# Editing a nanobody against a ClpX-type ZB domain-containing protein from Phycisphaerae

Target sequence: MFKPGTDENNVQMSDVLCDFCHREWTDELPLLEGHRGRMICGNCLSIAYQLLANERSSNAEAGYTCTLCREGPEDRAALDRTEERGWASPATGAAVCARCVRQAAGALHKDPDFPWSKPPRVAPS

Starting nanobody, numbered sequentially along the chain: QVQLQESGGGLVQPGGSLRLSCAASGTISSRLYMGWYRQAPGKERELVASIDGIGSTEYAESVEGRFTISRDNVKNTLYLQMNSLKPEDTAMYYCRDYINDSWGQGTQVTVSS

The predicted pose of the binder on its target:
Amino acid sequence: MFKPGTDENNVQMSDVLCDFCHREWTDELPLLEGHRGRMICGNCLSIAYQLLANERSSNAEAGYTCTLCREGPEDRAALDRTEERGWASPATGAAVCARCVRQAAGALHKDPDFPWSKPPRVAPS
Amino acid sequence: QVQLQESGGGLVQPGGSLRLSCAASGTISSRLYMGWYRQAPGKERELVASIDGIGSTEYAESVEGRFTISRDNVKNTLYLQMNSLKPEDTAMYYCRDYINDSWGQGTQVTVSS
């Protein structure tokens, strides 16, 4: 997303925010764009991946709209994906589905300019 | 600001192939929603193909099955592979970076016998 008041004719990296934590795009916090203008950072992707893939859990409301693919519950029903798990960011309320998290993780794992790794499963201590 | 430079256009016979390239200055073309557009004389600019940072692609119906959008993360370059070219594909082709609202200068594709 863009910061409020951004000059869209002269966008800087710092004008672009992660939709899930609202932190700025930097060399140390690269962003990945899904649906046009919708951004996730690697840190938020790791948190979502841990919940959705490693823990196989969900914290999003059943009626959530995925920020990255823009699918709502009706779209998912039409595609036979009615039980898609979702992560909702506690910082912003933005949600992302497990399908998009898996695809984003695959894309970033192979990106030479955005090194990112799947978070390891956390063993119970 | 991202700078975009298209290349690879030219004159080709019907049924031929071309590969367009879009070199992007900047750090993250592999992470951005980008697209190829075209504009024929007297026509509106139309979306041909798009790719997002996750790797999802979309194609105009008129080019489906003939054109393939891709990117090379090492070269920071967006590609459009155009096969089975038709006279109707004749246009100026542009790449676009949506987050920065950037357009390239365009590369001409002409398909004629």
């Amino acid at each position: 997303m863009f910061k409020p008041g951004t000059d869209e004719n002269n966008v800087q990296m710092s004008d672009v925010l992660c939709d899930f934590c609202h932190r700025e795009w930097t060399d140390e916090l690269p962003l990945l764009e899904g649906h046009r203008g919708r951004m996730i950072c690697g840190n938020c992707l790791s948190i979502a991946y841990q919940l959705l893939a490693n823990e196989r859990s969900s914290n999003a409301e059943a009626g959530y709209t995925c920020t990255l693919c823009r699918e709502g519950p009706e779209d998912r029903a039409a595609l036979d994906r009615t039980e898609e798990r979702g992560w909702a960011s506690p910082a912003t309320g933005a949600a992302v589905c497990a399908r998009c998290v898996r695809q984003a993780a695959g894309a970033l794992h192979k990106d030479p300019d955005f090194p990112w790794s799947k978070p390891p499963r956390v063993a119970p201590s | 600001q991202v700078q975009l430079q298209e290349s690879g256009g030219g004159l080709v016979q019907p049924g031929g192939s071309l590969r367009l390239s879009c070199a992007a200055s900047g750090t993250i073309s592999s992470r951005l929603y980008m697209g190829w557009y075209r504009q024929a004389p007297g026509k509106e600019r139309e979306l041909v193909a798009s790719i997002d940072g996750i790797g999802s692609t979309e194609y105009a119906e008129s080019v489906e099955g003939r054109f393939t959008i891709s990117r090379d993360n090492v070269k920071n370059t967006l590609y459009l592979q155009m096969n089975s070219l038709k006279p109707e594909d004749t246009a100026m082709y542009y790449c676009r970076d949506y987050i920065n609202d950037s357009w390239g200068q365009g590369t001409q594709v002409t398909v004629s016998s």

All structures and binding outcomes here come from computation, not measurement.

## Arg31 to Phe

In the binder's CDR1, Arg31 lies against target Leu32, Leu108, Asp113 and Phe114, hydrogen-bonding to the backbones of Glu33 and Asp113. What happens if it becomes Phe?

Computed binding goes down sharply, and no reliable pose emerges. Arginine's flexible stem and charged tip probably suit this partly greasy, partly acidic site better than a rigid ring.

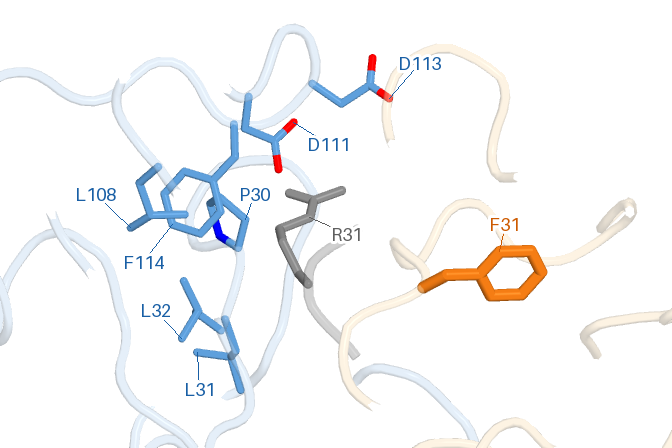
Arg31 to Phe near target Leu32, Leu108 and Asp113, with the old side chain gray, the new one orange and target residues blue. These views use one predicted model apiece and draw its polar contacts as dashes; the text goes by what most predictions agree on, which may be fewer bonds.

## Ile28 to Gly, Arg31 to Asn, Asp101 to Asn

Binder Ile28 has no lasting target contact, Arg31 reaches target Leu108 and Asp113, and CDR3's Asp101 grazes target Glu8. How do Gly28, Asn31 and Asn101 fare together?

They underperform badly in silico, leaving the pose uncertain. Losing arginine's reach and charge may contribute, but the edits cannot be separated.

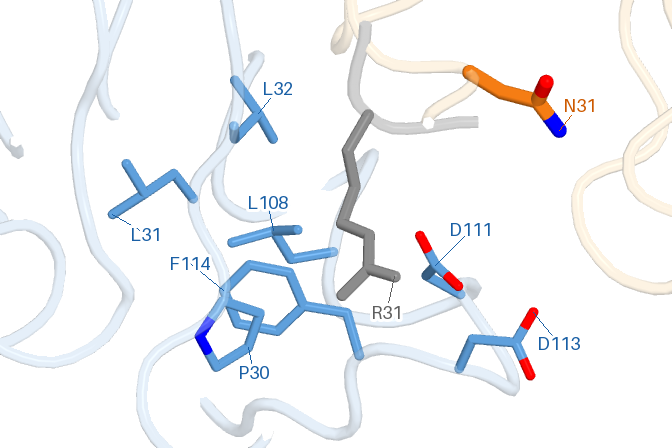
Arg31 to Asn, overlaid near target Leu32, Asp111 and Asp113.

## Ser30 to Arg, Ile99 to Thr, Asp101 to Ile

Binder Ser30 brushes target Asp111, Ile99 nestles against target Phe2, Val16 and Met39, and Asp101 skims target Glu8. What do Arg30, Thr99 and Ile101 bring?

Predicted affinity holds about level, so the incumbent, the best design so far, stays. Arg30 forms salt bridges with target Asp111 and Asp113, Thr99 meets target Trp25, and Ile101 grazes target Asn9 and Asn10. The new charge pairs may offset position 99's lost hydrophobic packing.

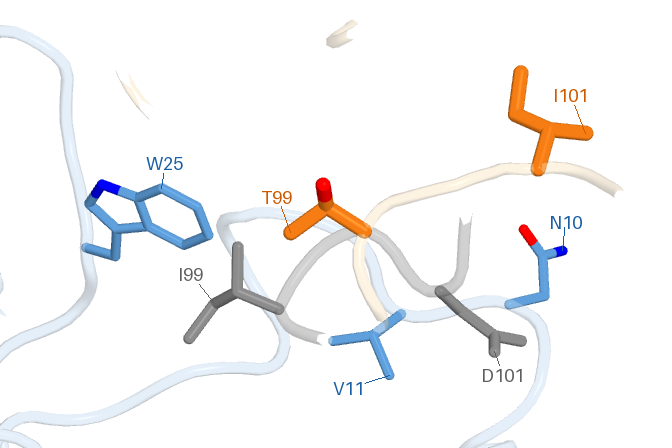
Ile99 to Thr and Asp101 to Ile, with target Asn10, Val11 and Trp25.

## Ile28 to Thr

Binder Ile28 makes no consistent contact with the target. Does swapping it for Thr matter?

The predicted effect is strongly negative, with no dependable pose. Contacts do not explain this; isoleucine may help shape CDR1.

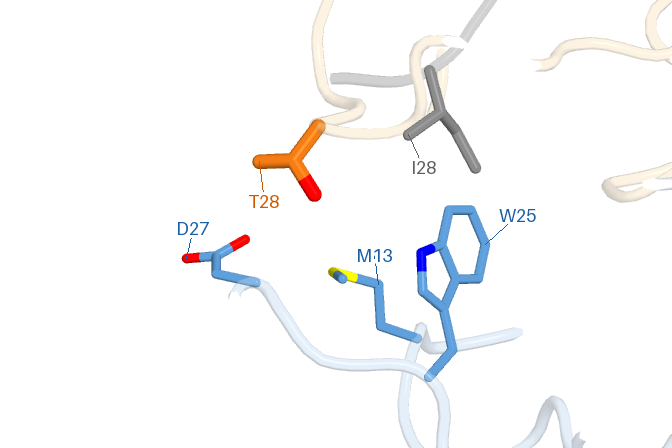
Ile28 to Thr, overlaid near target Met13, Trp25 and Asp27.

## Arg31 to Glu

Binder Arg31 spans target Leu32, Leu108, Asp113 and Phe114. What follows when Glu reverses its charge?

Predicted affinity falls steeply and the pose becomes unreliable. Repulsion from target Asp111 and Asp113 is plausible, though neutral Phe also fares poorly, suggesting that losing arginine is itself costly.

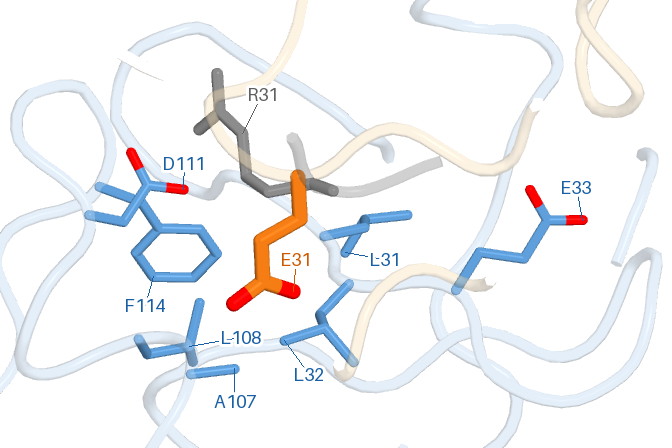
Arg31 to Glu, overlaid near target Leu32, Leu108 and Asp111.

## Asp52 to Asn

In CDR2, binder Asp52 rests on target Gly34. What does the similarly sized, neutral Asn do?

Computed binding goes far down, without a trustworthy pose. The contact with glycine offers no clear explanation.

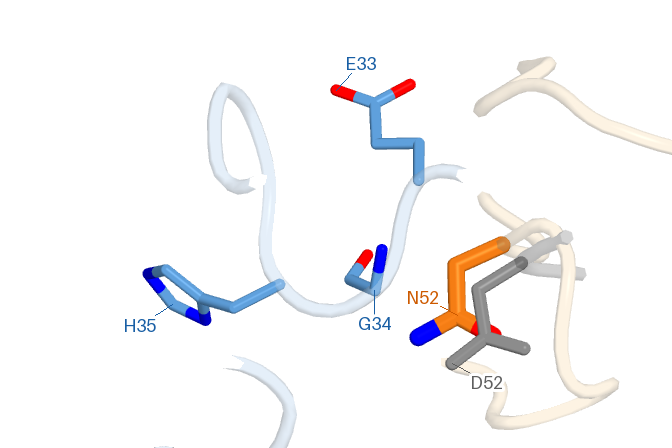
Asp52 to Asn beside target Glu33, Gly34 and His35.

## Leu32 to Ile, Asn100 to Met, Asp101 to Pro

Binder Leu32 leans on target Trp25, while Asn100 and Asp101 only brush target Val11 and Glu8, respectively. How does the combination of Ile32, Met100 and Pro101 perform?

It greatly underperforms the incumbent in silico and yields no convincing pose. Isoleucine's branching or proline's rigidity could distort the loops, but neither is tested alone.

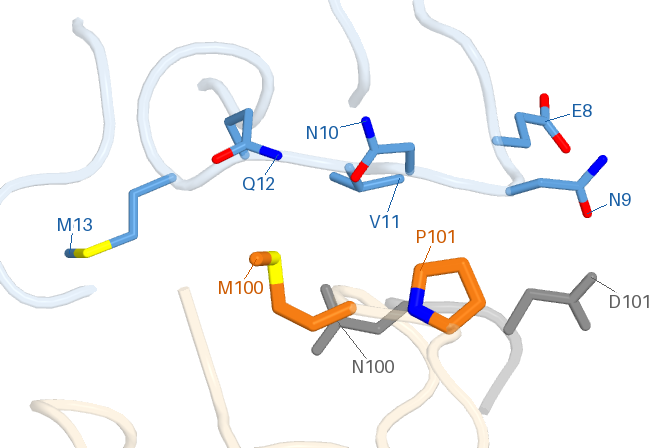
Asp101 to Pro and Asn100 to Met, with target Glu8, Asn10 and Val11.

## Thr27 to Asp, Arg31 to Met, Tyr33 to Thr

Binder Thr27 grazes target Trp25, and Arg31 contacts target Leu108 and Asp113. Binder Tyr33 lies along target Glu33 and Arg36, with a backbone hydrogen bond to Glu33. What comes of Asp27, Met31 and Thr33?

A large negative effect is predicted, and the pose is unresolved. Methionine keeps a long stem but lacks arginine's charge, one possible cause among these edits.

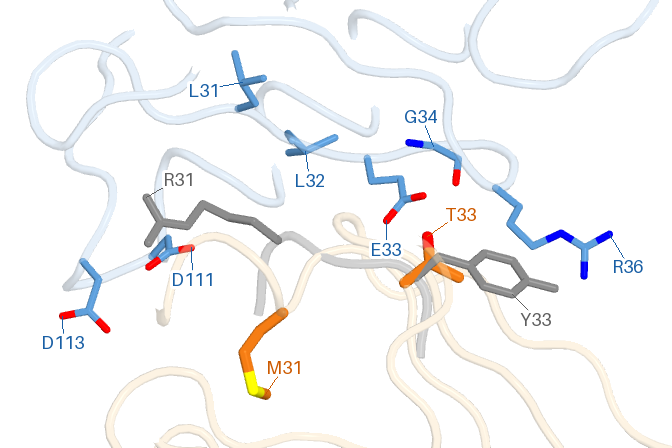
Arg31 to Met and Tyr33 to Thr, overlaid near target Glu33, Arg36 and Asp113.

## Thr27 to Asn, Ile28 to Val, Leu32 to Ile

Binder Thr27 brushes target Trp25, Leu32 sits against it, and Ile28 has no regular partner. What if they become Asn27, Ile32 and Val28?

Predicted affinity falls a long way, with no credible pose. CDR1 may be sensitive even to modest changes in shape.

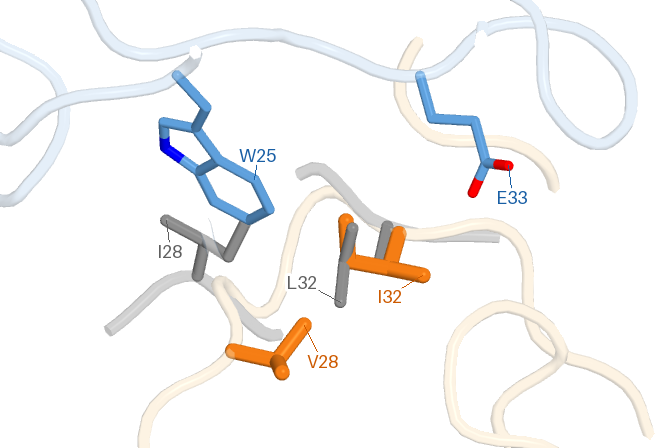
Leu32 to Ile and Ile28 to Val, with target Trp25 and Glu33.

## Tyr98 to Glu

In CDR3, binder Tyr98 lies against target Arg36. How does Glu compare?

Computed binding goes down heavily, and the pose is uncertain. Although glutamate could pair with arginine, the site probably prefers tyrosine's broad, uncharged ring.

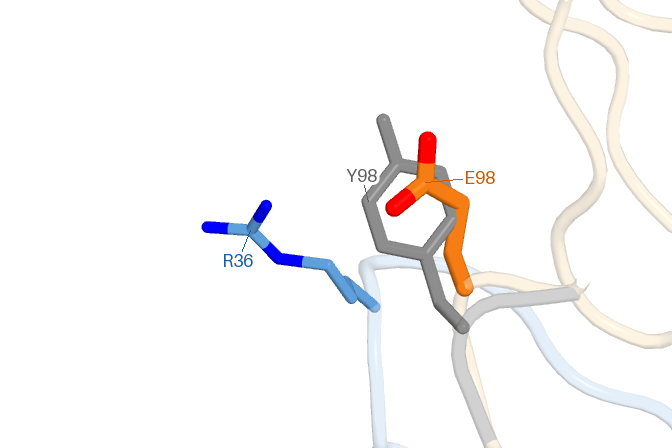
Tyr98 to Glu, overlaid beside target Arg36.

## Asp101 to Lys

Binder Asp101 just reaches target Glu8. What does Lys change?

Predicted affinity rises, and this variant becomes the incumbent. Lys101 still only grazes target Glu8, while binder Tyr33 gains target His35 and binder Ile99 loses target Val16. A positive charge near an acidic residue probably helps, even without a salt bridge.

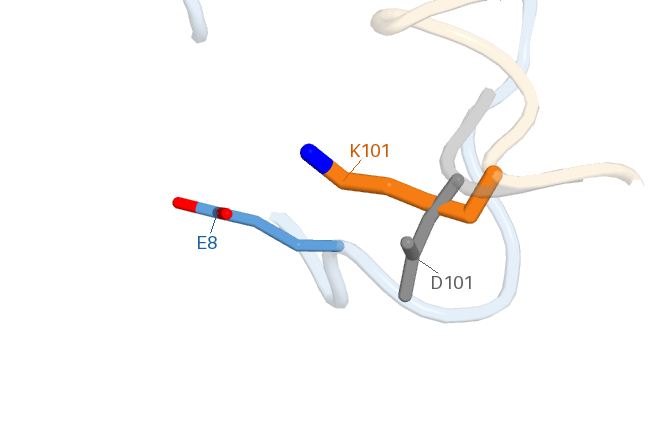
Asp101 to Lys beside target Glu8.

## Asp52 to Asn, Ile54 to Leu, Asn100 to Arg

In the incumbent, Asp52 rests on target Gly34, Ile54 contacts target Leu32, Cys100, Gln103 and Ala104, and Asn100 lacks a stable partner. What do Asn52, Leu54 and Arg100 do together?

The predicted effect is strongly positive, and all three edits carry forward with Lys101. Asn52 stays on target Gly34, Leu54 adds target Leu68 to its contacts, and Arg100 settles against target Trp25. Binder Ile28 now meets target Asp113, while binder Tyr33 leaves target His35.

Fuller hydrophobic packing and an arginine against an aromatic ring could both help, but no edit earns individual credit. Asn52 alone fares badly in the starting design, so its effect apparently depends on context.

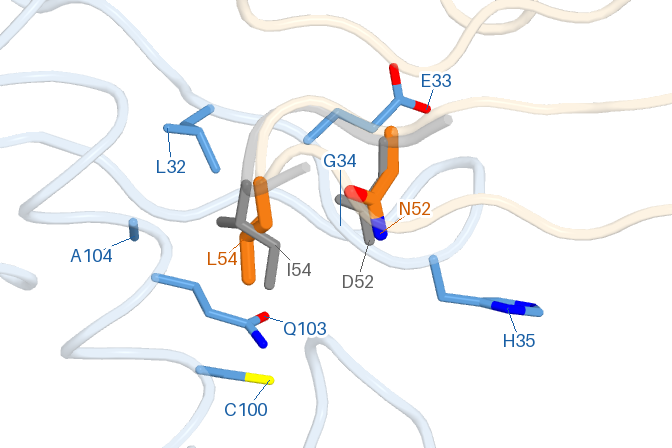
Ile54 to Leu and Asp52 to Asn, with target Leu32, Gly34, Gln103 and Ala104.

## Ser30 to Lys, Tyr33 to Ser, Arg100 to Met

Binder Ser30 skims target Asp111, Tyr33 contacts target Glu33 and Arg36, and Arg100 lies on target Trp25. How do Lys30, Ser33 and Met100 compare?

Computed binding goes down, and the incumbent stands. Lys30 forms salt bridges with target Asp111 and Asp113, Ser33 keeps tyrosine's partners, and Met100 touches target Val11, Gln12 and Trp25. Binder Ser50 and Glu58 also engage target Arg36. Losing the ring at 33 or the charge at 100 may outweigh these additions.

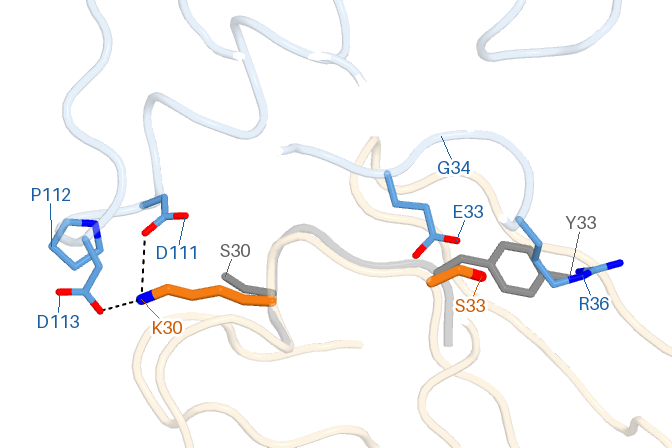
Tyr33 to Ser and Ser30 to Lys, with target Glu33, Arg36, Asp111 and Asp113.

## Asn52 to Asp, Tyr98 to Glu, Ile99 to Phe

Binder Asn52 touches target Gly34, Tyr98 covers target Arg36 and Gly37, and Ile99 meets target Phe2, Val16 and Met39. What results from Asp52, Glu98 and Phe99?

The variant underperforms in silico by a wide margin. Asp52 keeps target Gly34, and Phe99 trades target Met39 for Val11 and Trp25. Glu98 forms a salt bridge with target Arg36 but sits near target Glu33. That repulsion and the missing ring may contribute, consistent with the earlier Glu98 trial.

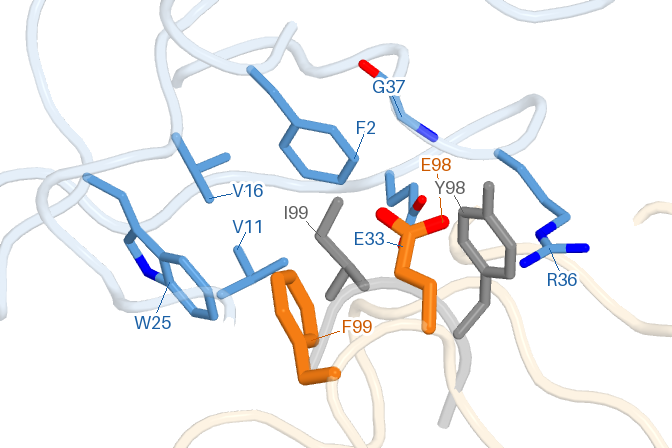
Ile99 to Phe and Tyr98 to Glu, with target Phe2, Trp25, Glu33 and Arg36.

## Leu32 to Gly, Ser56 to Asp, Lys101 to Arg

Binder Leu32 rests on target Trp25, Ser56 brushes target Gln103, and Lys101 now lies against target Phe2, Glu8 and Val11. What about Gly32, Asp56 and Arg101?

Predicted affinity falls, so these edits are dropped. Asp56 hydrogen-bonds to target Gln103, but Gly32 loses target Trp25 and Arg101 only grazes lysine's partners. Looser packing probably costs more than the new bond returns.

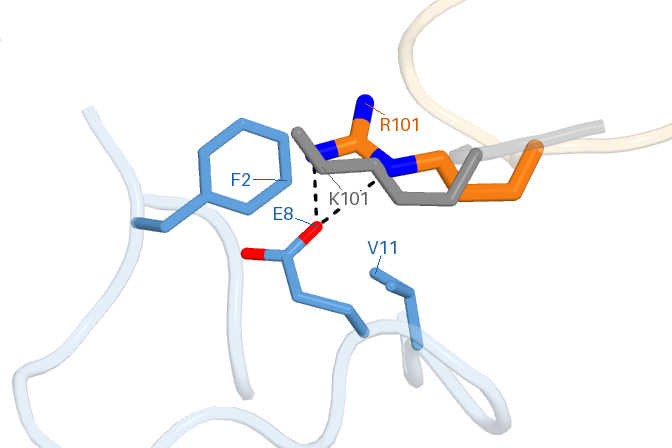
Lys101 to Arg, with target Phe2, Glu8 and Val11.

## Ile28 to Val, Asn52 to Gly, Leu54 to Ile

Binder Ile28 contacts target Asp113, Asn52 touches target Gly34, and Leu54 sits among target Leu32, Leu68, Cys100, Gln103 and Ala104. What happens with Val28, Gly52 and Ile54?

Computed binding goes down substantially, leaving the incumbent in place. Val28 and Gly52 make only glancing contacts, and Ile54 misses target Leu68. The combined loss of packing is a likely reason.

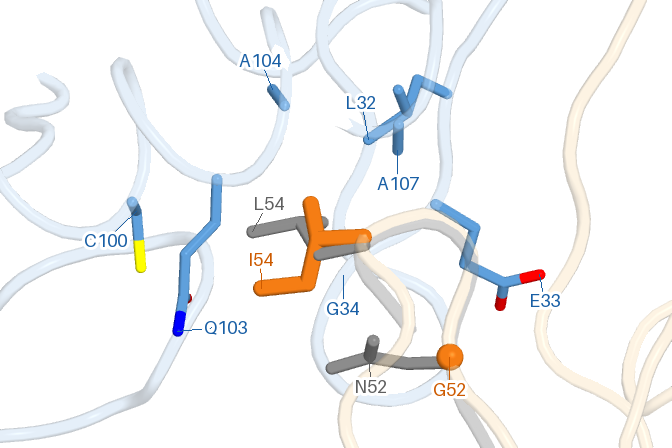
Leu54 to Ile and Asn52 to Gly, with target Leu32, Gly34, Gln103 and Ala104.

## What this target wants from a binder

The best design carries Asp52 to Asn, Ile54 to Leu, Asn100 to Arg and Asp101 to Lys. It far outperforms the start in silico, with a confidently predicted interface.

Final sequence: QVQLQESGGGLVQPGGSLRLSCAASGTISSRLYMGWYRQAPGKERELVASINGLGSTEYAESVEGRFTISRDNVKNTLYLQMNSLKPEDTAMYYCRDYIRKSWGQGTQVTVSS

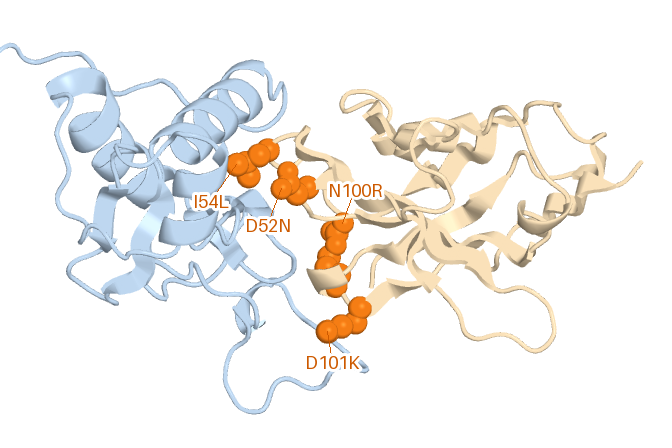
The final complex, with the target pale blue, the binder pale orange and the changed side chains as orange spheres.

In CDR1, the predictions favor Arg31, whose stem lies against target Leu32 and Leu108 and whose tip now pairs with target Asp111. They also favor keeping binder Ile28, Leu32 against target Trp25, and Tyr33 beside target Arg36. The backbones of binder Arg31, Tyr33 and Gly53 hydrogen-bond to target Glu33.

In CDR2, they favor Leu54 in the largely hydrophobic patch around target Leu68 and Ala104, with Asn52 supported only in combination. In CDR3, they favor aromatic Tyr98 on target Arg36, hydrophobic Ile99 by target Phe2 and Met39, and long, positive side chains: Arg100 on target Trp25 and Lys101 near target Glu8.

The predictions argue against replacing binder Arg31, shrinking Ile28, placing Glu at 98, or giving up close packing for extra salt bridges.